# Exploring a minibinder's interface with ribonuclease VapC

Target, bacterial ribonuclease VapC: MAARYLLDTNILSHLVREPQGVVARRIAKLGEEKVCTSIVVACELRYGAAKRGSAKLTKQVEAILGAIEILPFEADADRHYAAIRSALERKGTSIGANDMLIAAHARAVDAVCVTDNQAEFKRVPSLKTENWLA

Starting design, a 93-residue minibinder: QKETTIIIYIDGNDVIIIIEYGDYIEIVTVTFTDGDPTVTIDAERTEEDVVFVIEFYAPSGQRWRIIVFLFKDEDADDDDNSVISNAFIMPLR

This is the structural model for those sequences.
């Protein structure tokens, strides 16, 4: 089975800003079925557009989200979340609250978590990561 | 009342997408080199921010989706109605 890629909020934000940039070129080579994102990421992008109050940005975000499969956060992602949070607490380390949900989601669906912050996401046990902005 | 007409044809390695909406005609060219798309947008003016989603076949037969963004240039002079244009393109299965 070919790997599937789950794009984090920063990666999709870059795609929104640069729809012909490096993220877009990666998607063009991989194809629709290999790329996805989390409902948590969609929440963050939609919040960012709503907070700014920009109709233009909202149109950009909704168009991009409409082209990318948005995976629901459901069972077994909750079990992965509990395991990840417990492991991080035992190590005395933390990552952002939403990043923890995104990491759990990527791990639950056995996807590569695509992020520009590998330093943070690499703290998560058994999570595959790539940085498409490097 | 403002209808949109989309005309698509292939010219060698180019896919020419003509978008007619209101009084405006925009030309989007997708050039495929070794299967890799490059997008050129010939758009001069827009009265409003619009987004078009268009599905098409590359010369290879591969199905693609392009999202075309045509937004007002916020820094443009009043008489210009300039456009900031961009696109996002992806292959479909």
């Amino acid at each position: 089975m070919a790997a599937r890629y789950l794009l984090d909020t920063n990666i999709l934000s870059h795609l929104v800003r640069e729809p012909q940039g490096v993220v877009a070129r990666r998607i063009a080579k991989l194809g629709e079925e290999k790329v996805c994102t989390s409902i948590v990421v969609a929440c963050e992008l939609r919040y960012g557009a709503a907070k700014r109050g920009s109709a233009k940005l909202t149109k950009q975000v909704e168009a991009i989200l409409g082209a990318i499969e948005i995976l629901p956060f459901e069972a077994d992602a909750d079990r992965h979340y509990a395991a990840i949070r417990s492991a991080l607490e035992r190590k005395g380390t933390s990552i952002g609250a939403n990043d923890m949900l995104i990491a759990a989601h990527a791990r639950a669906v056995d996807a590569v978590c695509v992020t520009d912050n590998q330093a943070e996401f690499k703290r998560v046990p058994s999570l595959k990561t790539e940085n498409w902005l490097a | 009342q403002k209808e949109t007409t989309i005309i698509i044809y292939i010219d060698g390695n180019d896919v020419i997408i003509i978008i007619e909406y209101g009084d405006y005609i925009e030309i989007v060219t997708v050039t495929f080199t070794d299967g890799d798309p490059t997008v050129t947008i010939d758009a001069e003016r827009t009265e409003e921010d619009v987004v078009f989603v268009i599905e098409f076949y590359a010369p290879s037969g591969q199905r693609w989706r392009i999202i075309v963004f045509l937004f007002k240039d916020e820094d443009a002079d009043d008489d210009d109605n300039s456009v900031i244009s961009n696109a996002f393109i992806m292959p479909l299965r």

The site on VapC is mostly helical. It includes nonpolar L15, A24, I27, A28, A63, I64 and A67, charged R25, K29, E32, E33, K56 and K59, and the loop residues P19, Q20 and G31.

All structures and outcomes here come from computer prediction, not from experiment. Each variant is compared with the reference, the best design so far, which at first is the starting design.

## Variant 1

Problem: What does F88E, in binder strand 7, do?

Solution: Predicted binding is greatly reduced. F88 rests against the target's L15, P19, A24, I27 and I64, whereas the variant has no reliable docked position. Burying a charge in this nonpolar patch is probably costly.

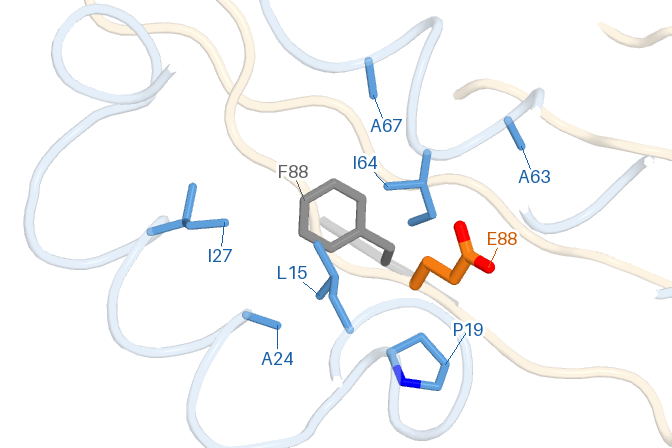
F88E beside target L15, P19, A24, I27 and I64, with the old side chain gray, the new one orange and target residues blue. In every panel, a dashed line is a polar contact in that particular model; the discussion ignores those that don't recur across predictions.

## Variant 2

Problem: How does P91E, also in strand 7, fare?

Solution: It is predicted to be severely damaging. P91 touches the target's A28 and G31 and forms a backbone-to-backbone hydrogen bond with its E32. With glutamate, the binder cannot be placed confidently. Losing the rigid ring, or bringing an acid near E32, may be responsible.

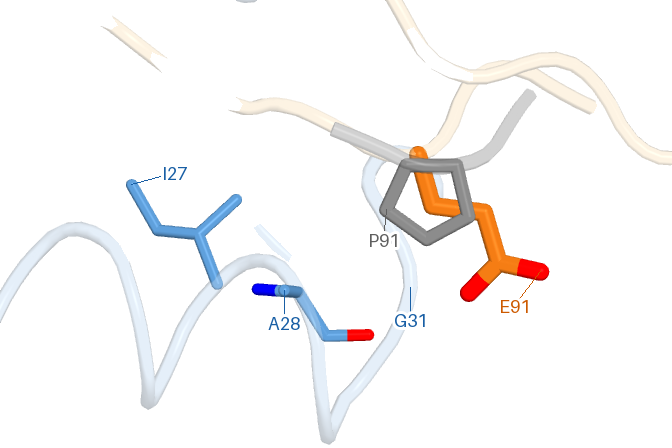
P91E with target I27, A28 and G31.

## Variant 3

Problem: What follows from pairing K72D in strand 6 with M90L in strand 7?

Solution: The pair is expected to reduce affinity sharply. In the reference, K72 makes a backbone hydrogen bond to target K56, and M90 lies against target I27, E32 and A67. The variant's placement is uncertain, and the charge reversal cannot be separated from the swap to a shorter, branched side chain.

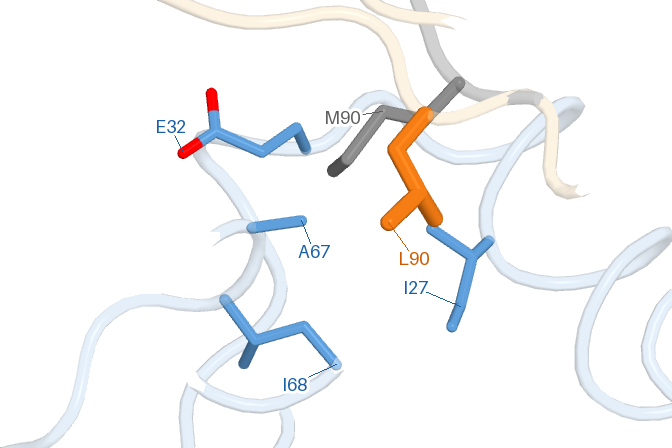
M90L with target I27, E32, A67 and I68.

## Variant 4

Problem: What is the effect of F69Y in strand 6?

Solution: Predicted binding falls steeply. F69 contacts the target's P19, Q60 and A63, but no dependable complex emerges with tyrosine. The added hydroxyl may lack room or a hydrogen-bonding partner.

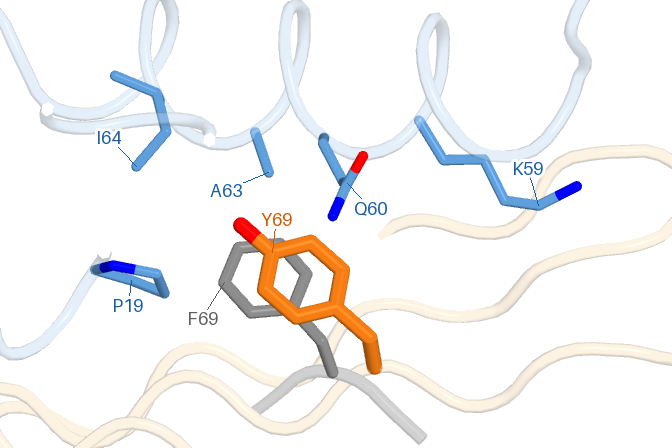
F69Y laid onto the reference's pose, with target P19, Q60, A63 and I64.

## Variant 5

Problem: How does I67G, in strand 6, compare with the reference?

Solution: It is predicted to be highly damaging. I67 covers target A63, and the glycine variant finds no convincing fit. Glycine removes that nonpolar cover and may also loosen the strand.

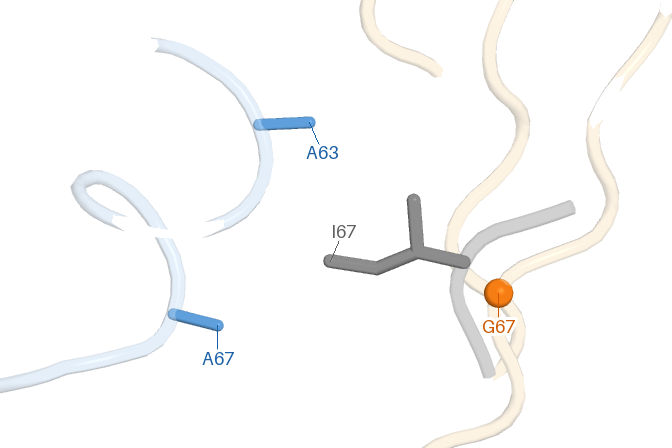
I67G laid onto the reference's pose, with target A63 and A67.

## Variant 6

Problem: What happens with D49E, in a binder loop?

Solution: A large drop in affinity is expected. D49 sits against target K56, while the glutamate variant docks without confidence. The charge is the same, so side-chain length may matter, though the contacts do not explain so large a loss.

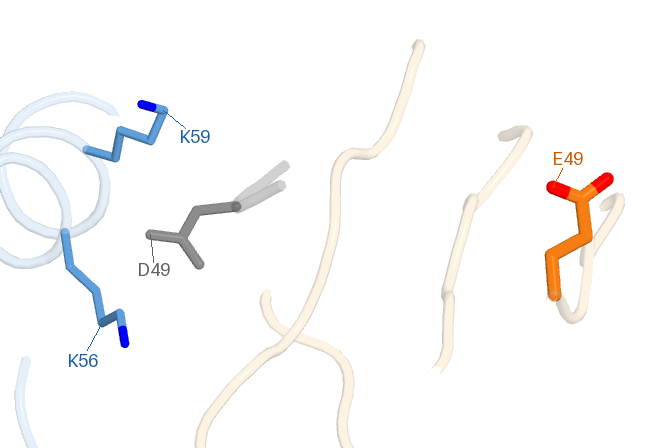
D49E laid onto the reference's pose, with target K56 and K59.

## Variant 7

Problem: What does L92Y do in the binder's C-terminal loop?

Solution: Predicted binding is much reduced. L92 leans on target E32, and with tyrosine the arrangement of the complex is unresolved. The bulkier ring may fit poorly here.

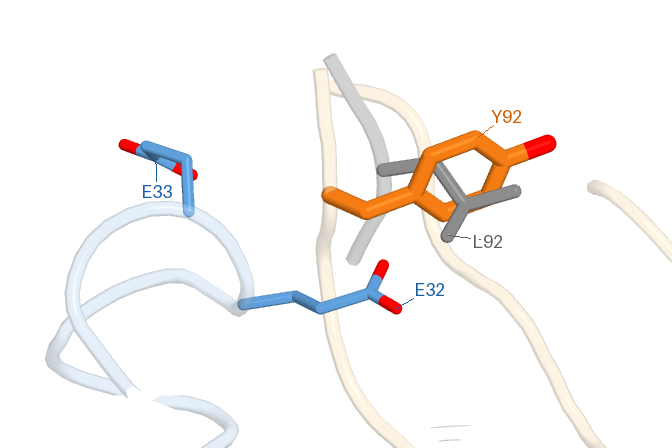
L92Y with target E32 and E33.

## Variant 8

Problem: How does R65V in strand 6 fare together with P91E?

Solution: The combination is predicted to be very damaging, and it yields no trustworthy pose. Valine cannot make R65's salt bridge with target E32, and the proline beside target A28 and G31 is gone too. Since P91E alone already causes a large predicted loss, the cost of R65V remains unknown.

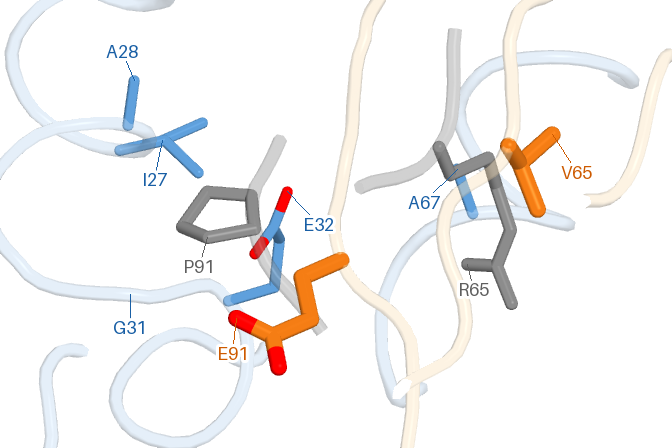
R65V and P91E with target I27, A28, G31, E32 and A67.

## Variant 9

Problem: What does F69L do in strand 6?

Solution: This change is expected to reduce affinity greatly. The reference's contacts with target P19, Q60 and A63 give way to an uncertain placement. Leucine is nonpolar but smaller and not flat. Together with F69Y, this suggests that the spot suits phenylalanine's particular size and shape.

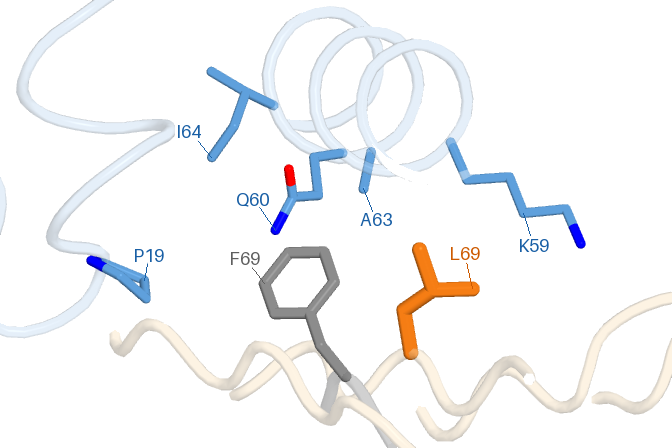
F69L with target P19, Q60, A63 and I64.

## Variant 10

Problem: What is the outcome of F88M in strand 7?

Solution: Predicted binding is far weaker, with no well-defined complex. Methionine keeps the nonpolar character that glutamate removes, yet it fares badly too. The patch around target L15, I27 and I64 seems to favor a broad, rigid ring.

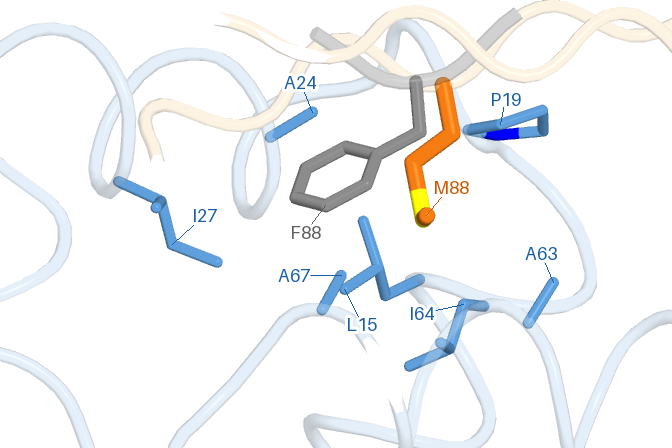
F88M with target L15, P19, A24, I27 and I64.

## Variant 11

Problem: How does the loop change D49R fare?

Solution: It is predicted to be strongly damaging. D49's contact with target K56 gives way to an unreliable docking. Arginine could be repelled by the target's K56 and K59, but glutamate also does poorly, so excess length may be the shared difficulty.

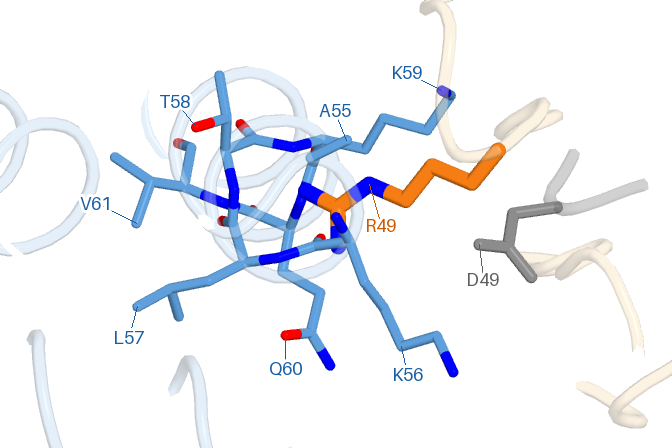
D49R laid onto the reference's pose, with target residues A55 to V61.

## Variant 12

Problem: What do N86I and P91K, both in strand 7, do together?

Solution: Predicted binding is reduced. N86 touches target P19 and hydrogen-bonds to Q20, whereas I86 only grazes target Q60. K91 hydrogen-bonds to the backbone of target K29, in place of proline's contacts with A28, G31 and E32. Binder K72 also loses its backbone hydrogen bond to target K56. The new bond apparently does not offset these losses, but neither change can be blamed alone.

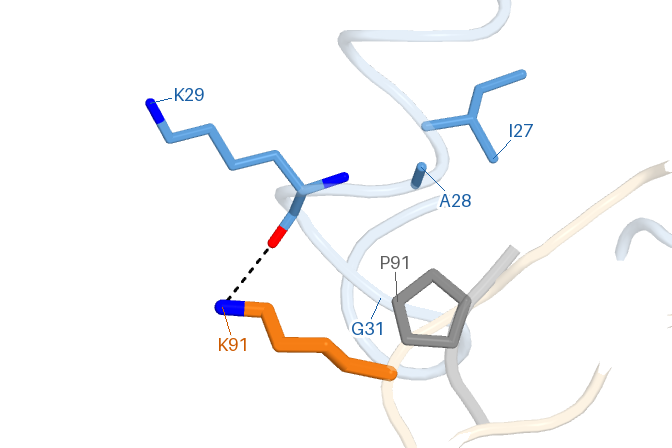
P91K with target I27, A28, K29 and G31.

## Variant 13

Problem: What results from combining D49E with W64L in strand 6?

Solution: Expected affinity drops markedly. In the reference, D49 meets target K56 and W64 covers target A28, but the variant cannot be positioned with confidence. Leucine offers less surface than tryptophan, yet D49E alone gives a large predicted loss, so the part played by W64L is unclear.

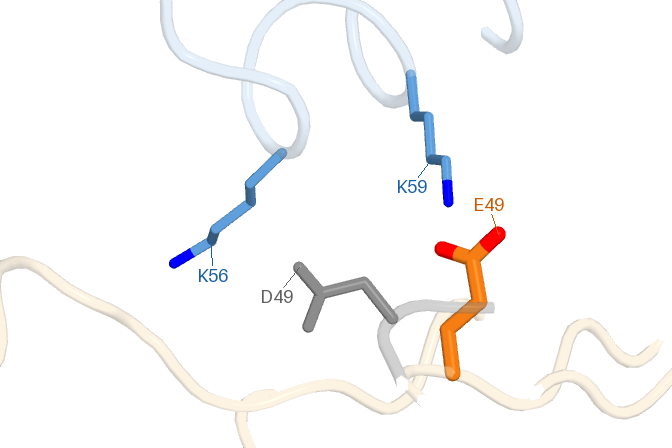
D49E with target K56 and K59.

## Variant 14

Problem: What is the effect of A87L in strand 7?

Solution: Predicted binding is heavily reduced. A87 only brushes the target's P19 and Q20, and the leucine variant has no credible pose. Such light contact explains little, although the larger side chain might disturb the strand between binder N86 and F88.

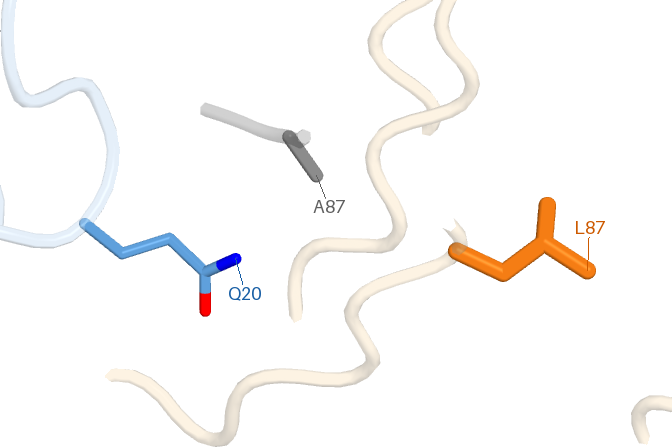
A87L laid onto the reference's pose, with target Q20.

## Variant 15

Problem: What does T40E, in strand 4, do?

Solution: It is predicted to be advantageous. Neither threonine nor glutamate keeps a lasting contact with VapC, so the contacts do not explain the gain. An indirect effect through the binder's fold or overall charge is possible. T40E is carried forward, and this variant becomes the reference.

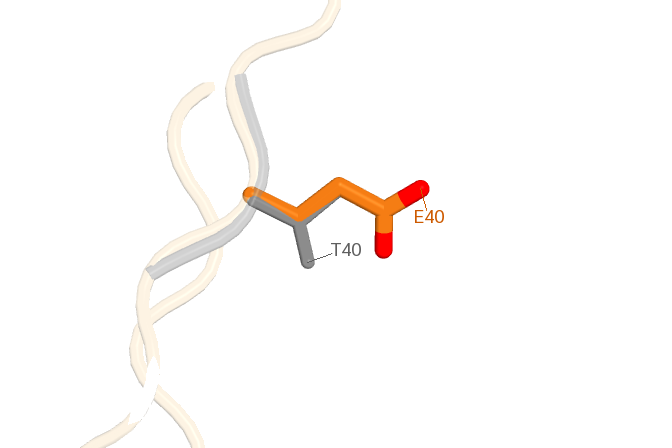
T40E, with no target residue close enough to be drawn.

## Variant 16

Problem: How do T46I in a loop and K72R in strand 6 fare when added to the new reference?

Solution: Together they are expected to enhance affinity. Position 46 has no persistent target contact before or after, and R72 only skims target K56, where K72 makes a backbone hydrogen bond. Elsewhere, binder D36 gains close contact and a salt bridge with target R25, and binder D49 gains a salt bridge with target K56. Better charge pairing may account for the benefit, but neither change is isolated. Both are kept.

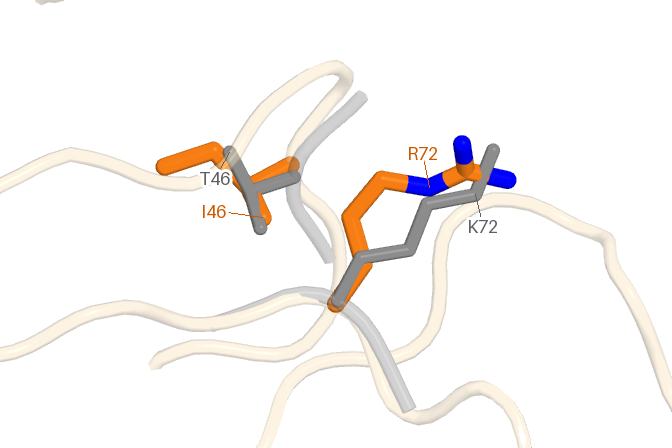
T46I and K72R, with no target residue close enough to be drawn.

## The final design

The best design overall is variant 16, which carries T40E, T46I and K72R: QKETTIIIYIDGNDVIIIIEYGDYIEIVTVTFTDGDPTVEIDAERIEEDVVFVIEFYAPSGQRWRIIVFLFRDEDADDDDNSVISNAFIMPLR

Its predicted binding is greatly improved over the starting design, and its interface is modelled with confidence.

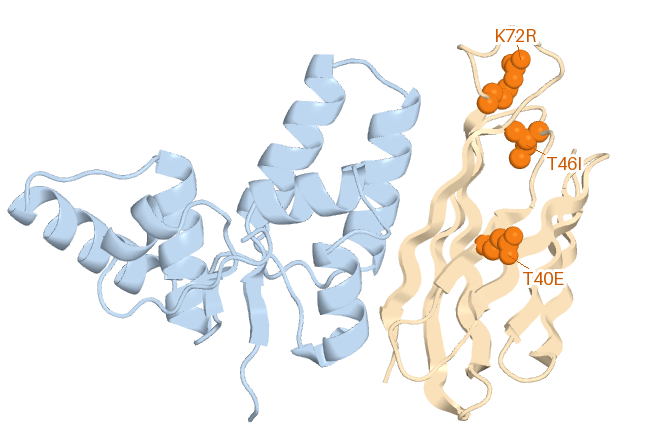
The whole final complex, with the target pale blue, the binder pale orange and side chains that differ from the start as orange spheres.

## What VapC wants from a binder

The predictions favor a nonpolar center presented by binder strands 6 and 7. Phenylalanine suits position 88, against target L15, A24, I27 and I64, and position 69, against target Q60, A63 and I64. Binder I67 covers target A63, while P91 and L92 fit beside target E32. Binder W64, F71 and M90 extend the packing, and N86 hydrogen-bonds to target Q20, though none of these four is tested alone.

Around this center, the modelled interface pairs opposite charges: binder D36 with target R25, binder D49 and E74 with target K56, and binder R65 with target E32.

The predictions disfavor glutamate at binder positions 88 and 91, glycine at 67, and the larger side chains tried at 49, 87 and 92. Even the mild-looking F69Y, F69L and F88M are costly. They favor keeping the central contacts intact and exploring positions with little direct contact, where the retained changes lie.